The target was a rhodanese-like domain-containing protein from Rhodocyclales.

Target sequence: MNRSMLAAATAAVLFSSPALAIDNPSSISGATIVSVGEARAMIEAGVPVFDVRSKNEFAEGHVAGAHNVPYKERSPKVADFDGGKDKFDLSKLPADKQSEMIFYCNGIDCWKSYKASVTAVGAGYTGVKWMRDGYPGWKAAGYPVK

Starting minibinder sequence: NFLLEQLKAFQDNSEDMTPEQFEAVAEEMLRRLIEAGAPDEHFELLLQIYLQYQEWRANRRRERGEPAGQ

Computed backbone of the complex, before any changes:
Amino acid sequence: MNRSMLAAATAAVLFSSPALAIDNPSSISGATIVSVGEARAMIEAGVPVFDVRSKNEFAEGHVAGAHNVPYKERSPKVADFDGGKDKFDLSKLPADKQSEMIFYCNGIDCWKSYKASVTAVGAGYTGVKWMRDGYPGWKAAGYPVK
Amino acid sequence: NFLLEQLKAFQDNSEDMTPEQFEAVAEEMLRRLIEAGAPDEHFELLLQIYLQYQEWRANRRRERGEPAGQ
């Protein structure tokens, strides 16, 4: 595609393209998928929970007690993504690599919490829990929000 | 590389933009890429940013029960 055709195609996409939803993976290596009920029990027991959504999404509503550590997704939505392209501040996670922790975002259509979980596992964390159903699942269960 | 840094910053900040802000920045980036004669890879990145934002926006509207395409 030449540059003139690419520029025209880009402009057309910017004004007319529909968005496509791609389900995040149904399994994860090195971490544990937890239901919203399991996550709630863990949070009540003092396990930290990290909301990896944007700052504005967190401000609009989040799991009660969650900490916001945004995951900046630059990589494609594929299970074996290249996390080196993404931006995620691991210094906000517990210093103890054996700590349990829960990551969530907006459920099956949101890849940020999958990618944050995989990234934490790759950094040596051994207690990573992924609440795959996310904030919508938490709200649907009627659990505490802020 | 200066334009590439601007594209990456746009990508990182896009989810804290309103749709109006996002579209204004996307149009300005497109204009700058065209004027600079940027390589195809920069236009491909801008396209990726746009598609990611629209997917994110649509998923949020679906989760919040908002109408599509406004």

All structures and binding outcomes here were computed, and none was measured experimentally.

The first variant was Y50V/E55V. Binder Tyr50 lay against target Val13 and Leu14 and hydrogen-bonded to their backbone, while Glu55 touched target Lys77. The pair was predicted to impair binding, so the starting sequence remained the working design. No reliable bound structure emerged, but valine probably lacked the reach of the original side chains.

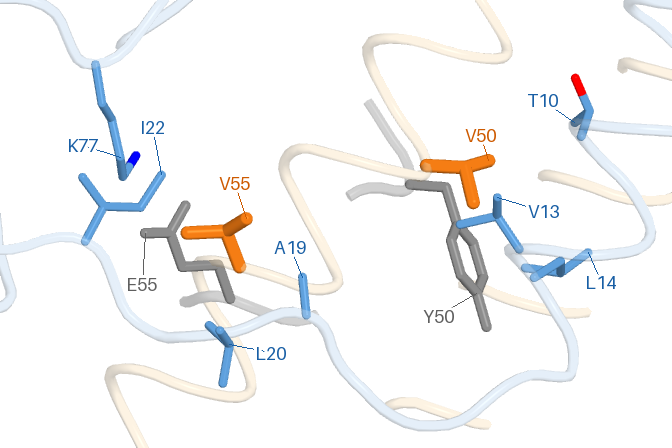
Y50V/E55V near target Val13, Leu14 and Lys77, with old side chains gray, new ones orange and target residues blue. In every panel, a dashed line is a polar contact in that particular model; the text follows the consensus of the predictions, so the two can differ.

L46S/R60N replaced binder Leu46, which touched target Thr10, and Arg60, which rested against target Glu57 and formed a salt bridge with Glu60. This variant was predicted to bind worse. Its placement was uncertain, though losing either a nonpolar contact or a positive charge beside the target's glutamates could have been costly.

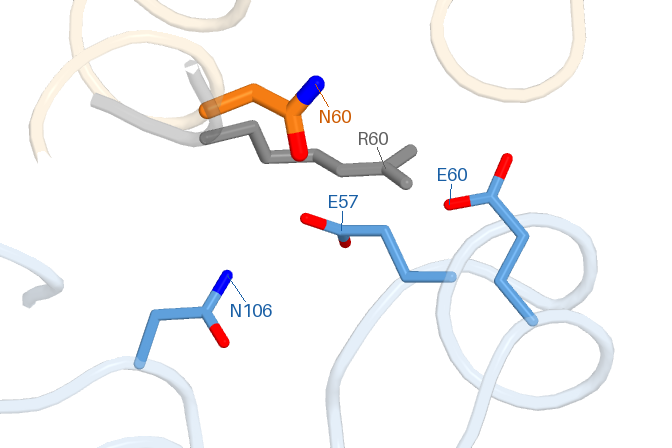
R60N with target Glu57, Glu60 and Asn106.

Next came L47Y/L51S/R64L. Both original leucines contacted target Val13, and binder Arg64 paired with target Glu60. The substitutions were predicted to impair binding. The new contacts could not be read reliably, but serine offers little hydrophobic surface and leucine cannot form a salt bridge, so either site may have suffered.

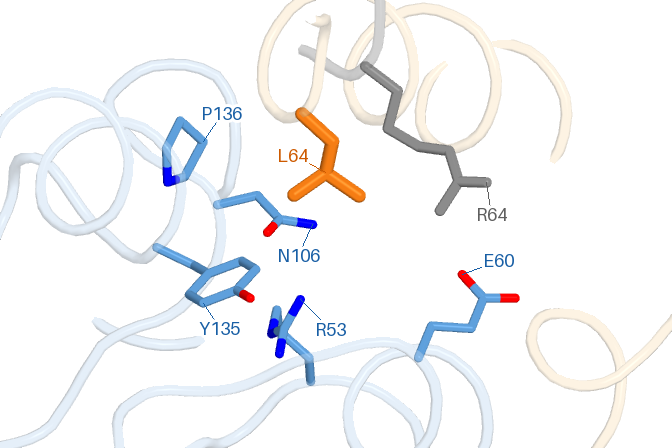
R64L with target Arg53, Glu60 and Pro136.

K8F changed a lysine in the binder's first helix that only grazed target Arg74. It was predicted to improve binding and became the working design. Phe8 settled against Arg74. An aromatic ring can lie favorably against arginine's flat, positively charged end, so the substitution probably traded mild repulsion for a useful contact.

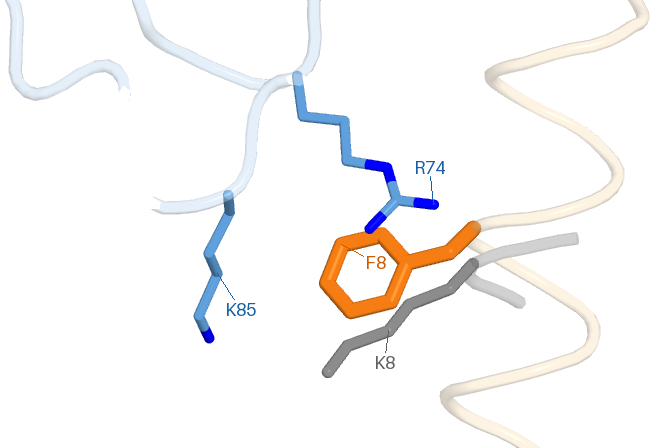
K8F with target Arg74 and Lys85.

In the binder's third helix, W56H replaced a tryptophan that leaned against target Glu57 and hydrogen-bonded to it. The variant was predicted to bind far worse, with no dependable bound arrangement. Histidine can also donate a hydrogen bond, which suggests that tryptophan's size or geometry mattered.

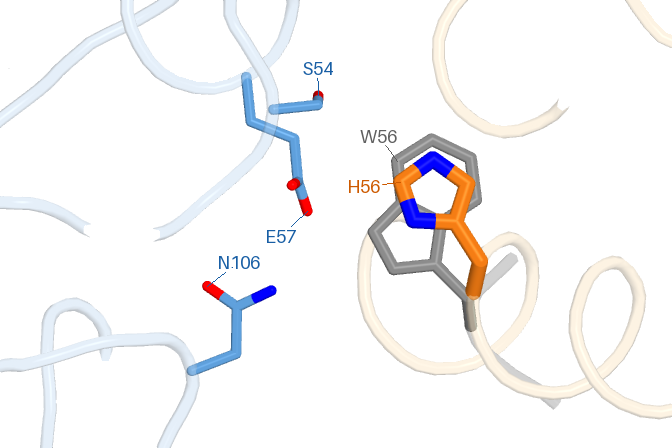
W56H with target Ser54, Glu57 and Asn106.

D12G/R60K altered two charged binder residues. Asp12 touched target Lys72, made a backbone hydrogen bond to it, and formed salt bridges with Arg74 and Lys87. Arg60 paired with target Glu57 and Glu60, close to the like-charged Arg53. The combination was predicted to impair binding severely and left the binder's position unresolved. Glycine removed a charge and may have loosened the helix, while lysine may have imitated arginine poorly.

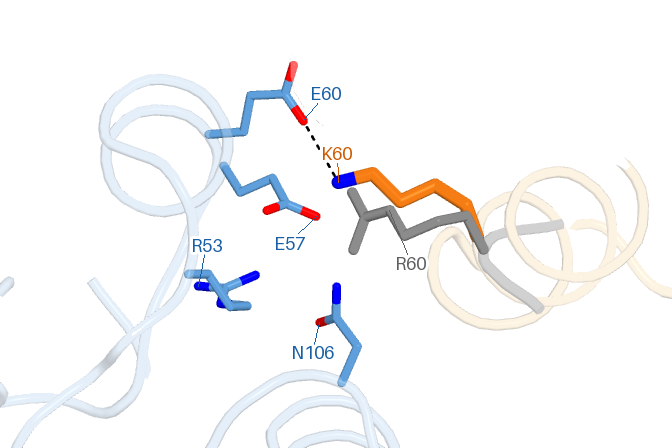
R60K with target Arg53, Glu57 and Glu60.

Q11K/E55F/N59R followed. In the working design, Gln11 touched target Arg74, Glu55 lay against target Leu20 and Ala21 while hydrogen-bonding to the Ile22 backbone, and Asn59 touched target Asp109. The variant was predicted to bind better, and all three substitutions were carried forward.

The binder shifted. Its Arg59 formed a salt bridge with target Asp109 and contacted Asn106, its Phe55 also met Asp109, and its Lys11 only brushed target Glu73 and Arg74. Binder Leu51 gained contact with target Leu14 and Leu20, while the losses included a bridge from binder Arg62 to Asp109. The new charge pair and nonpolar contacts plausibly helped, though no single substitution could be credited.

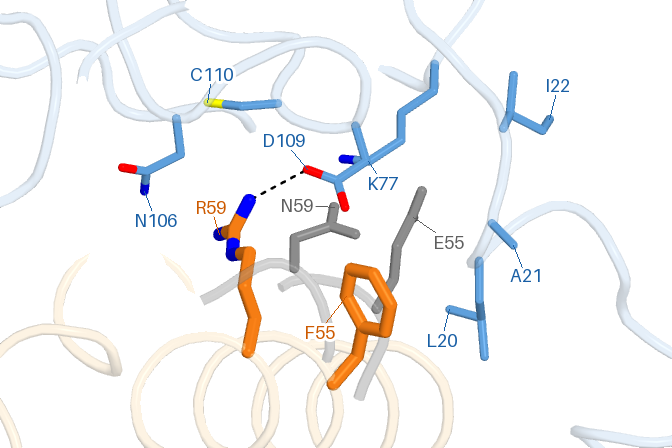
E55F/N59R with target Leu20, Ala21, Asn106 and Asp109.

D12E lengthened the binder aspartate that sat against target Lys72, made a backbone hydrogen bond there, and paired with Arg74. It was predicted to impair binding sharply, and no trustworthy complex emerged. Because the charge was preserved, the site probably depended on aspartate's shorter reach.

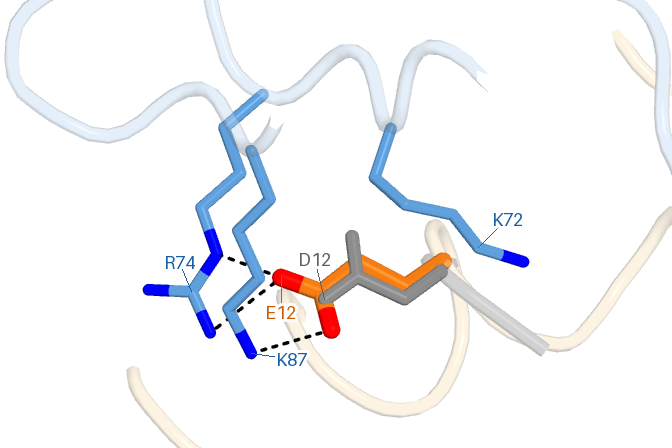
D12E with target Lys72, Arg74 and Lys87.

D12P/D16E/R64M changed that same aspartate, along with binder Arg64, a partner of target Glu60, and binder Asp16. This loop residue nestled against target Lys55 and Asn56, hydrogen-bonded with Asn56 and formed a salt bridge with Lys72. The variant was predicted to bind far worse and could not be placed reliably. Proline may have distorted the helix, glutamate may have fitted the loop poorly, and methionine had no charge to offer.

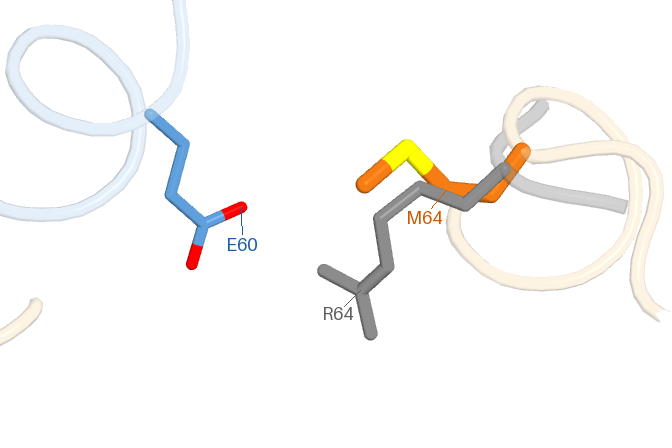
R64M laid onto the working design's pose, with target Glu60.

E5K reversed the charge of a binder glutamate that formed a salt bridge with target Arg74. The result was predicted to bind worse. Lys5 made no lasting contact with the target, consistent with an attraction to the arginine having turned into repulsion.

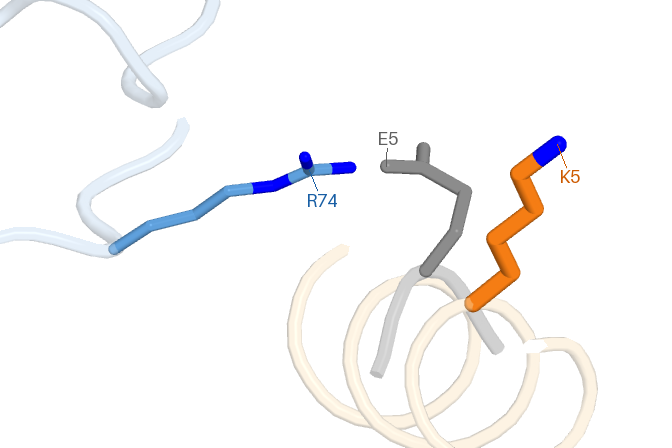
E5K with target Arg74.

F8Y/K11R/R59M involved binder Phe8, which lay against target Arg74; Lys11, which skimmed target Glu73 and Arg74; and Arg59, which engaged target Asn106 and Asp109. Together the substitutions were predicted to impair binding greatly. Loss of the Asp109 salt bridge was a reasonable suspect, but the structure was too uncertain to confirm it.

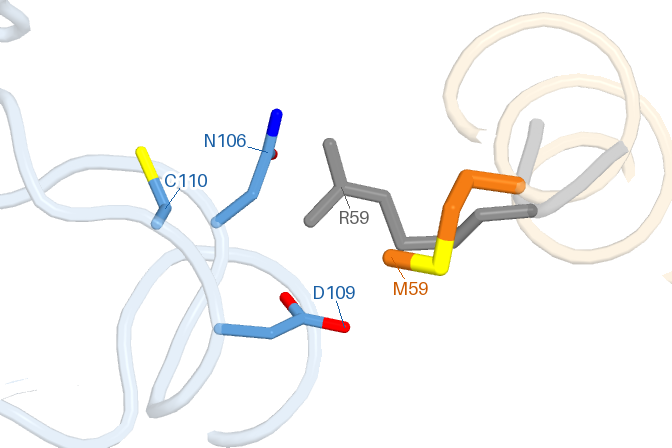
R59M laid onto the working design's pose, with target Asn106, Asp109 and Cys110.

F8Q/I34W exchanged the binder's ring beside target Arg74 for an amide and enlarged a second-helix isoleucine that touched target Met1. The variant was predicted to bind much worse, with no well-defined placement. The missing aromatic contact, crowding by tryptophan, or both could have been responsible.

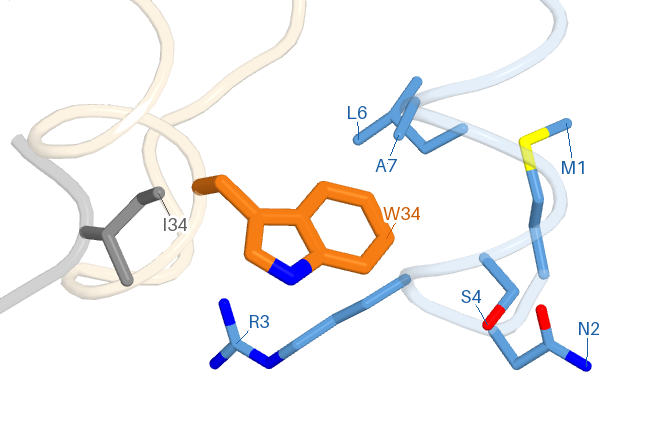
I34W with target Met1, Arg3, Leu6 and Ala7.

D16Y changed only the binder's loop aspartate, which contacted target Lys55, hydrogen-bonded with Asn56 and paired with Lys72. It was predicted to impair binding severely. The new contacts were unclear, but a bulky neutral ring probably suited this polar, lysine-flanked site much less than a compact acid did.

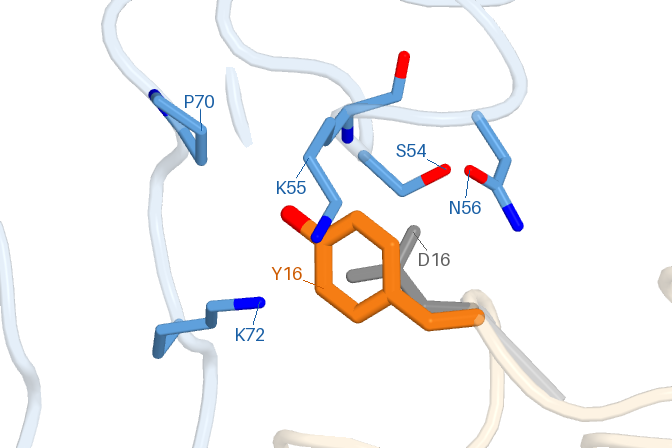
D16Y laid onto the working design's pose, with target Lys55, Asn56 and Lys72.

Next was E15R/L51A/F55I. Binder Glu15 formed a salt bridge with target Lys112 while sitting near the like-charged Glu57. Leu51 touched target Thr10, Val13, Leu14 and Leu20, and Phe55 met target Asp109. This variant was predicted to bind far worse and gave no credible bound structure. Arginine may have repelled Lys112, while the smaller side chains likely gave up contact surface.

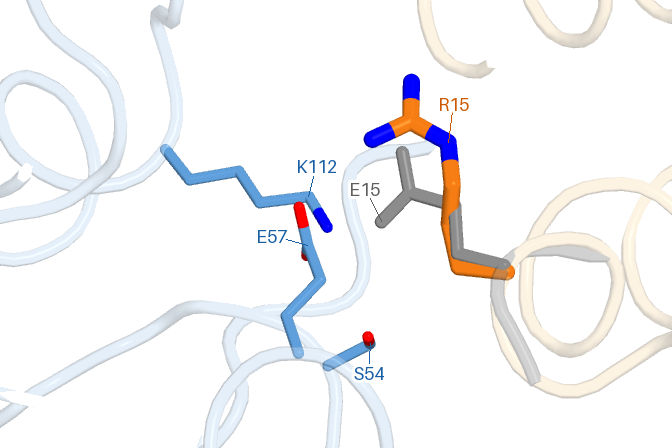
E15R laid onto the working design's pose, with target Ser54, Glu57 and Lys112.

F8Y/Q48S added a hydroxyl to the binder ring beside target Arg74 and shortened a glutamine with no consistent target contact. Predicted binding was essentially unchanged, and the working design stayed as it was. Tyr8 kept the Arg74 contact and also reached target Lys85. Elsewhere, binder Lys11 met target Glu73 and binder Leu30 met target Thr10 and Ala11, while Leu51 lost target Leu14. Either ring seemed acceptable, which pointed to K11R or R59M as the likelier problem in F8Y/K11R/R59M.

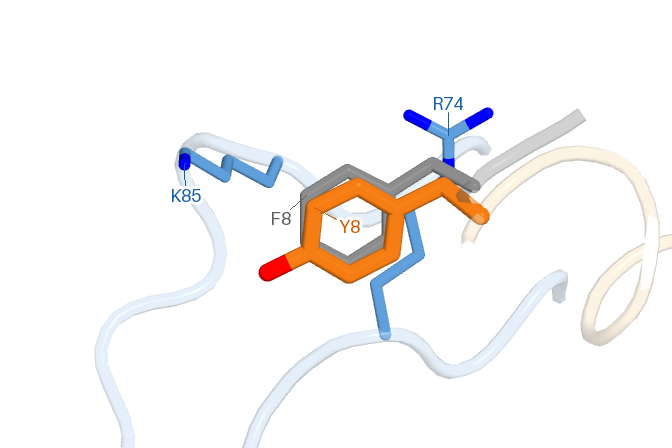
F8Y with target Arg74 and Lys85.

W56V put a small, branched side chain in place of the binder tryptophan that touched and hydrogen-bonded to target Glu57. It was predicted to impair binding greatly. Val56 found no stable partner, and the binder shifted, separating its Leu51 from target Leu14 and its Phe55 from target Asp109. Together with W56H, this suggested that the large indole ring helped seat the whole helix.

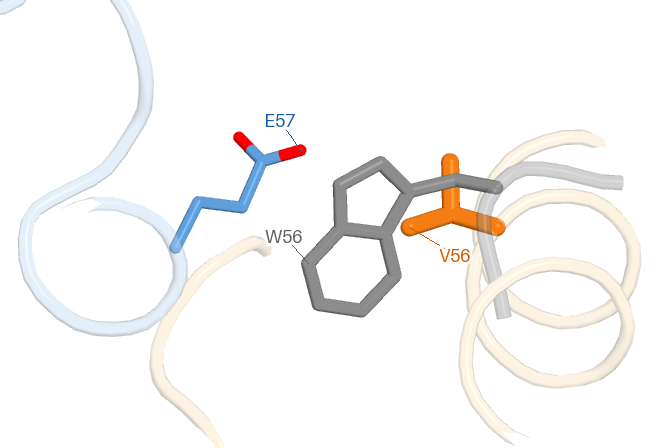
W56V with target Glu57.

E5D/K11I/E15Y altered binder Glu5 and Glu15, which paired with target Arg74 and Lys112 respectively, and Lys11, which lightly touched target Glu73 and Arg74. The variant was predicted to bind much worse, and its position was indeterminate. Tyrosine could not preserve the Lys112 salt bridge, and aspartate may have fallen short of Arg74.

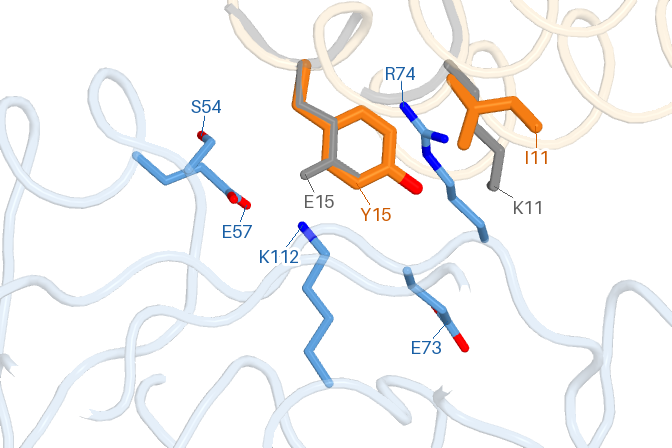
K11I/E15Y laid onto the working design's pose, with target Glu57, Glu73, Arg74 and Lys112.

E5R/R59F/R64Q replaced the binder's salt-bridge partners for target Arg74, Asp109 and Glu60, in that order. It was predicted to impair binding heavily. No reliable arrangement was found, but none of the new residues complemented those charges, which likely weakened several parts of the interface at once.

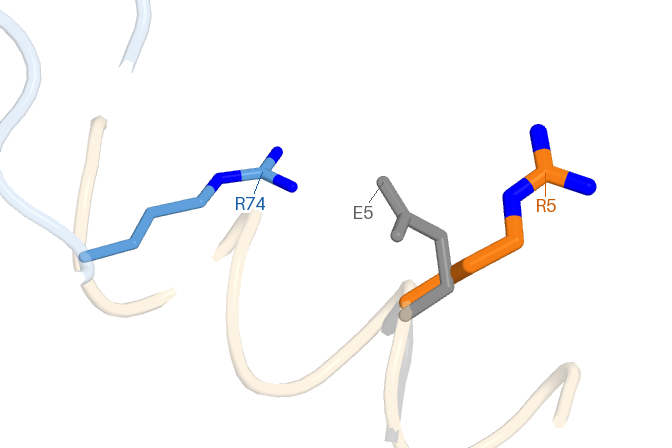
E5R laid onto the working design's pose, with target Arg74.

N1D/A9E placed acids at binder Asn1, which had no persistent target contact, and Ala9, which just reached target Arg74. The variant was predicted to bind better and became the working design. Asp1 still had no steady partner, and Glu9 only grazed Arg74. Binder Lys11 gained a hydrogen bond to the backbone of target Glu73, while Leu51 lost target Leu14. These contacts did not clearly explain the gain, although extra negative charge near the target's basic residues may have helped.

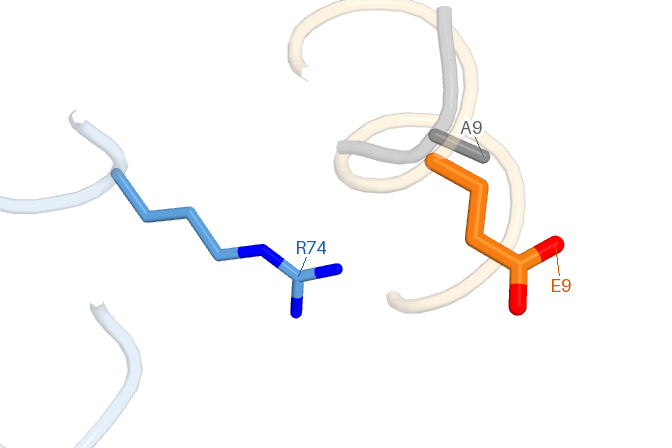
A9E with target Arg74.

That variant was the best overall. It carried N1D/K8F/A9E/Q11K/E55F/N59R and was predicted to bind far better than the starting design, with a confidently modelled interface.

Final sequence: DFLLEQLFEFKDNSEDMTPEQFEAVAEEMLRRLIEAGAPDEHFELLLQIYLQYQFWRARRRRERGEPAGQ

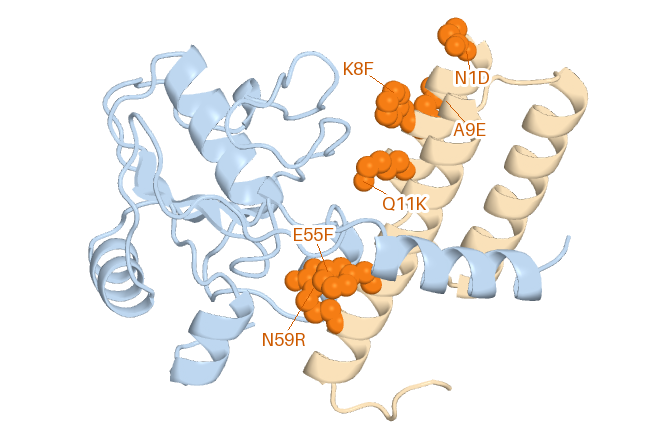
The whole final complex, with the target pale blue, the binder pale orange and side chains that differ from the start as orange spheres.

For this target, the predictions favored a binder that matched each charged patch locally. Around target Lys72, Arg74 and Lys87, that meant glutamate at binder position 5, phenylalanine or tyrosine at 8, and specifically aspartate at 12. In the following loop, they favored keeping Glu15 opposite target Lys112 and the compact Asp16 against target Lys55 and Asn56. Acids at binder positions 1 and 9 were favored as a pair.

Along the binder's third helix, the preferred pattern was tryptophan at 56 against target Glu57, arginine at 59 facing target Asp109, and arginines at 60 and 64 facing target Glu60. Binder Tyr50 and Leu51 covered the target's nonpolar N-terminal stretch, and Phe55 lay against target Asp109. Except for Trp56, the evidence for this helix came from combined substitutions and was less specific.

The clearest things to avoid, judging by predicted binding, were shrinking binder Trp56, lengthening Asp12 even with its charge intact, putting a bulky neutral ring in place of Asp16, and turning Glu5 into a positive charge beside target Arg74.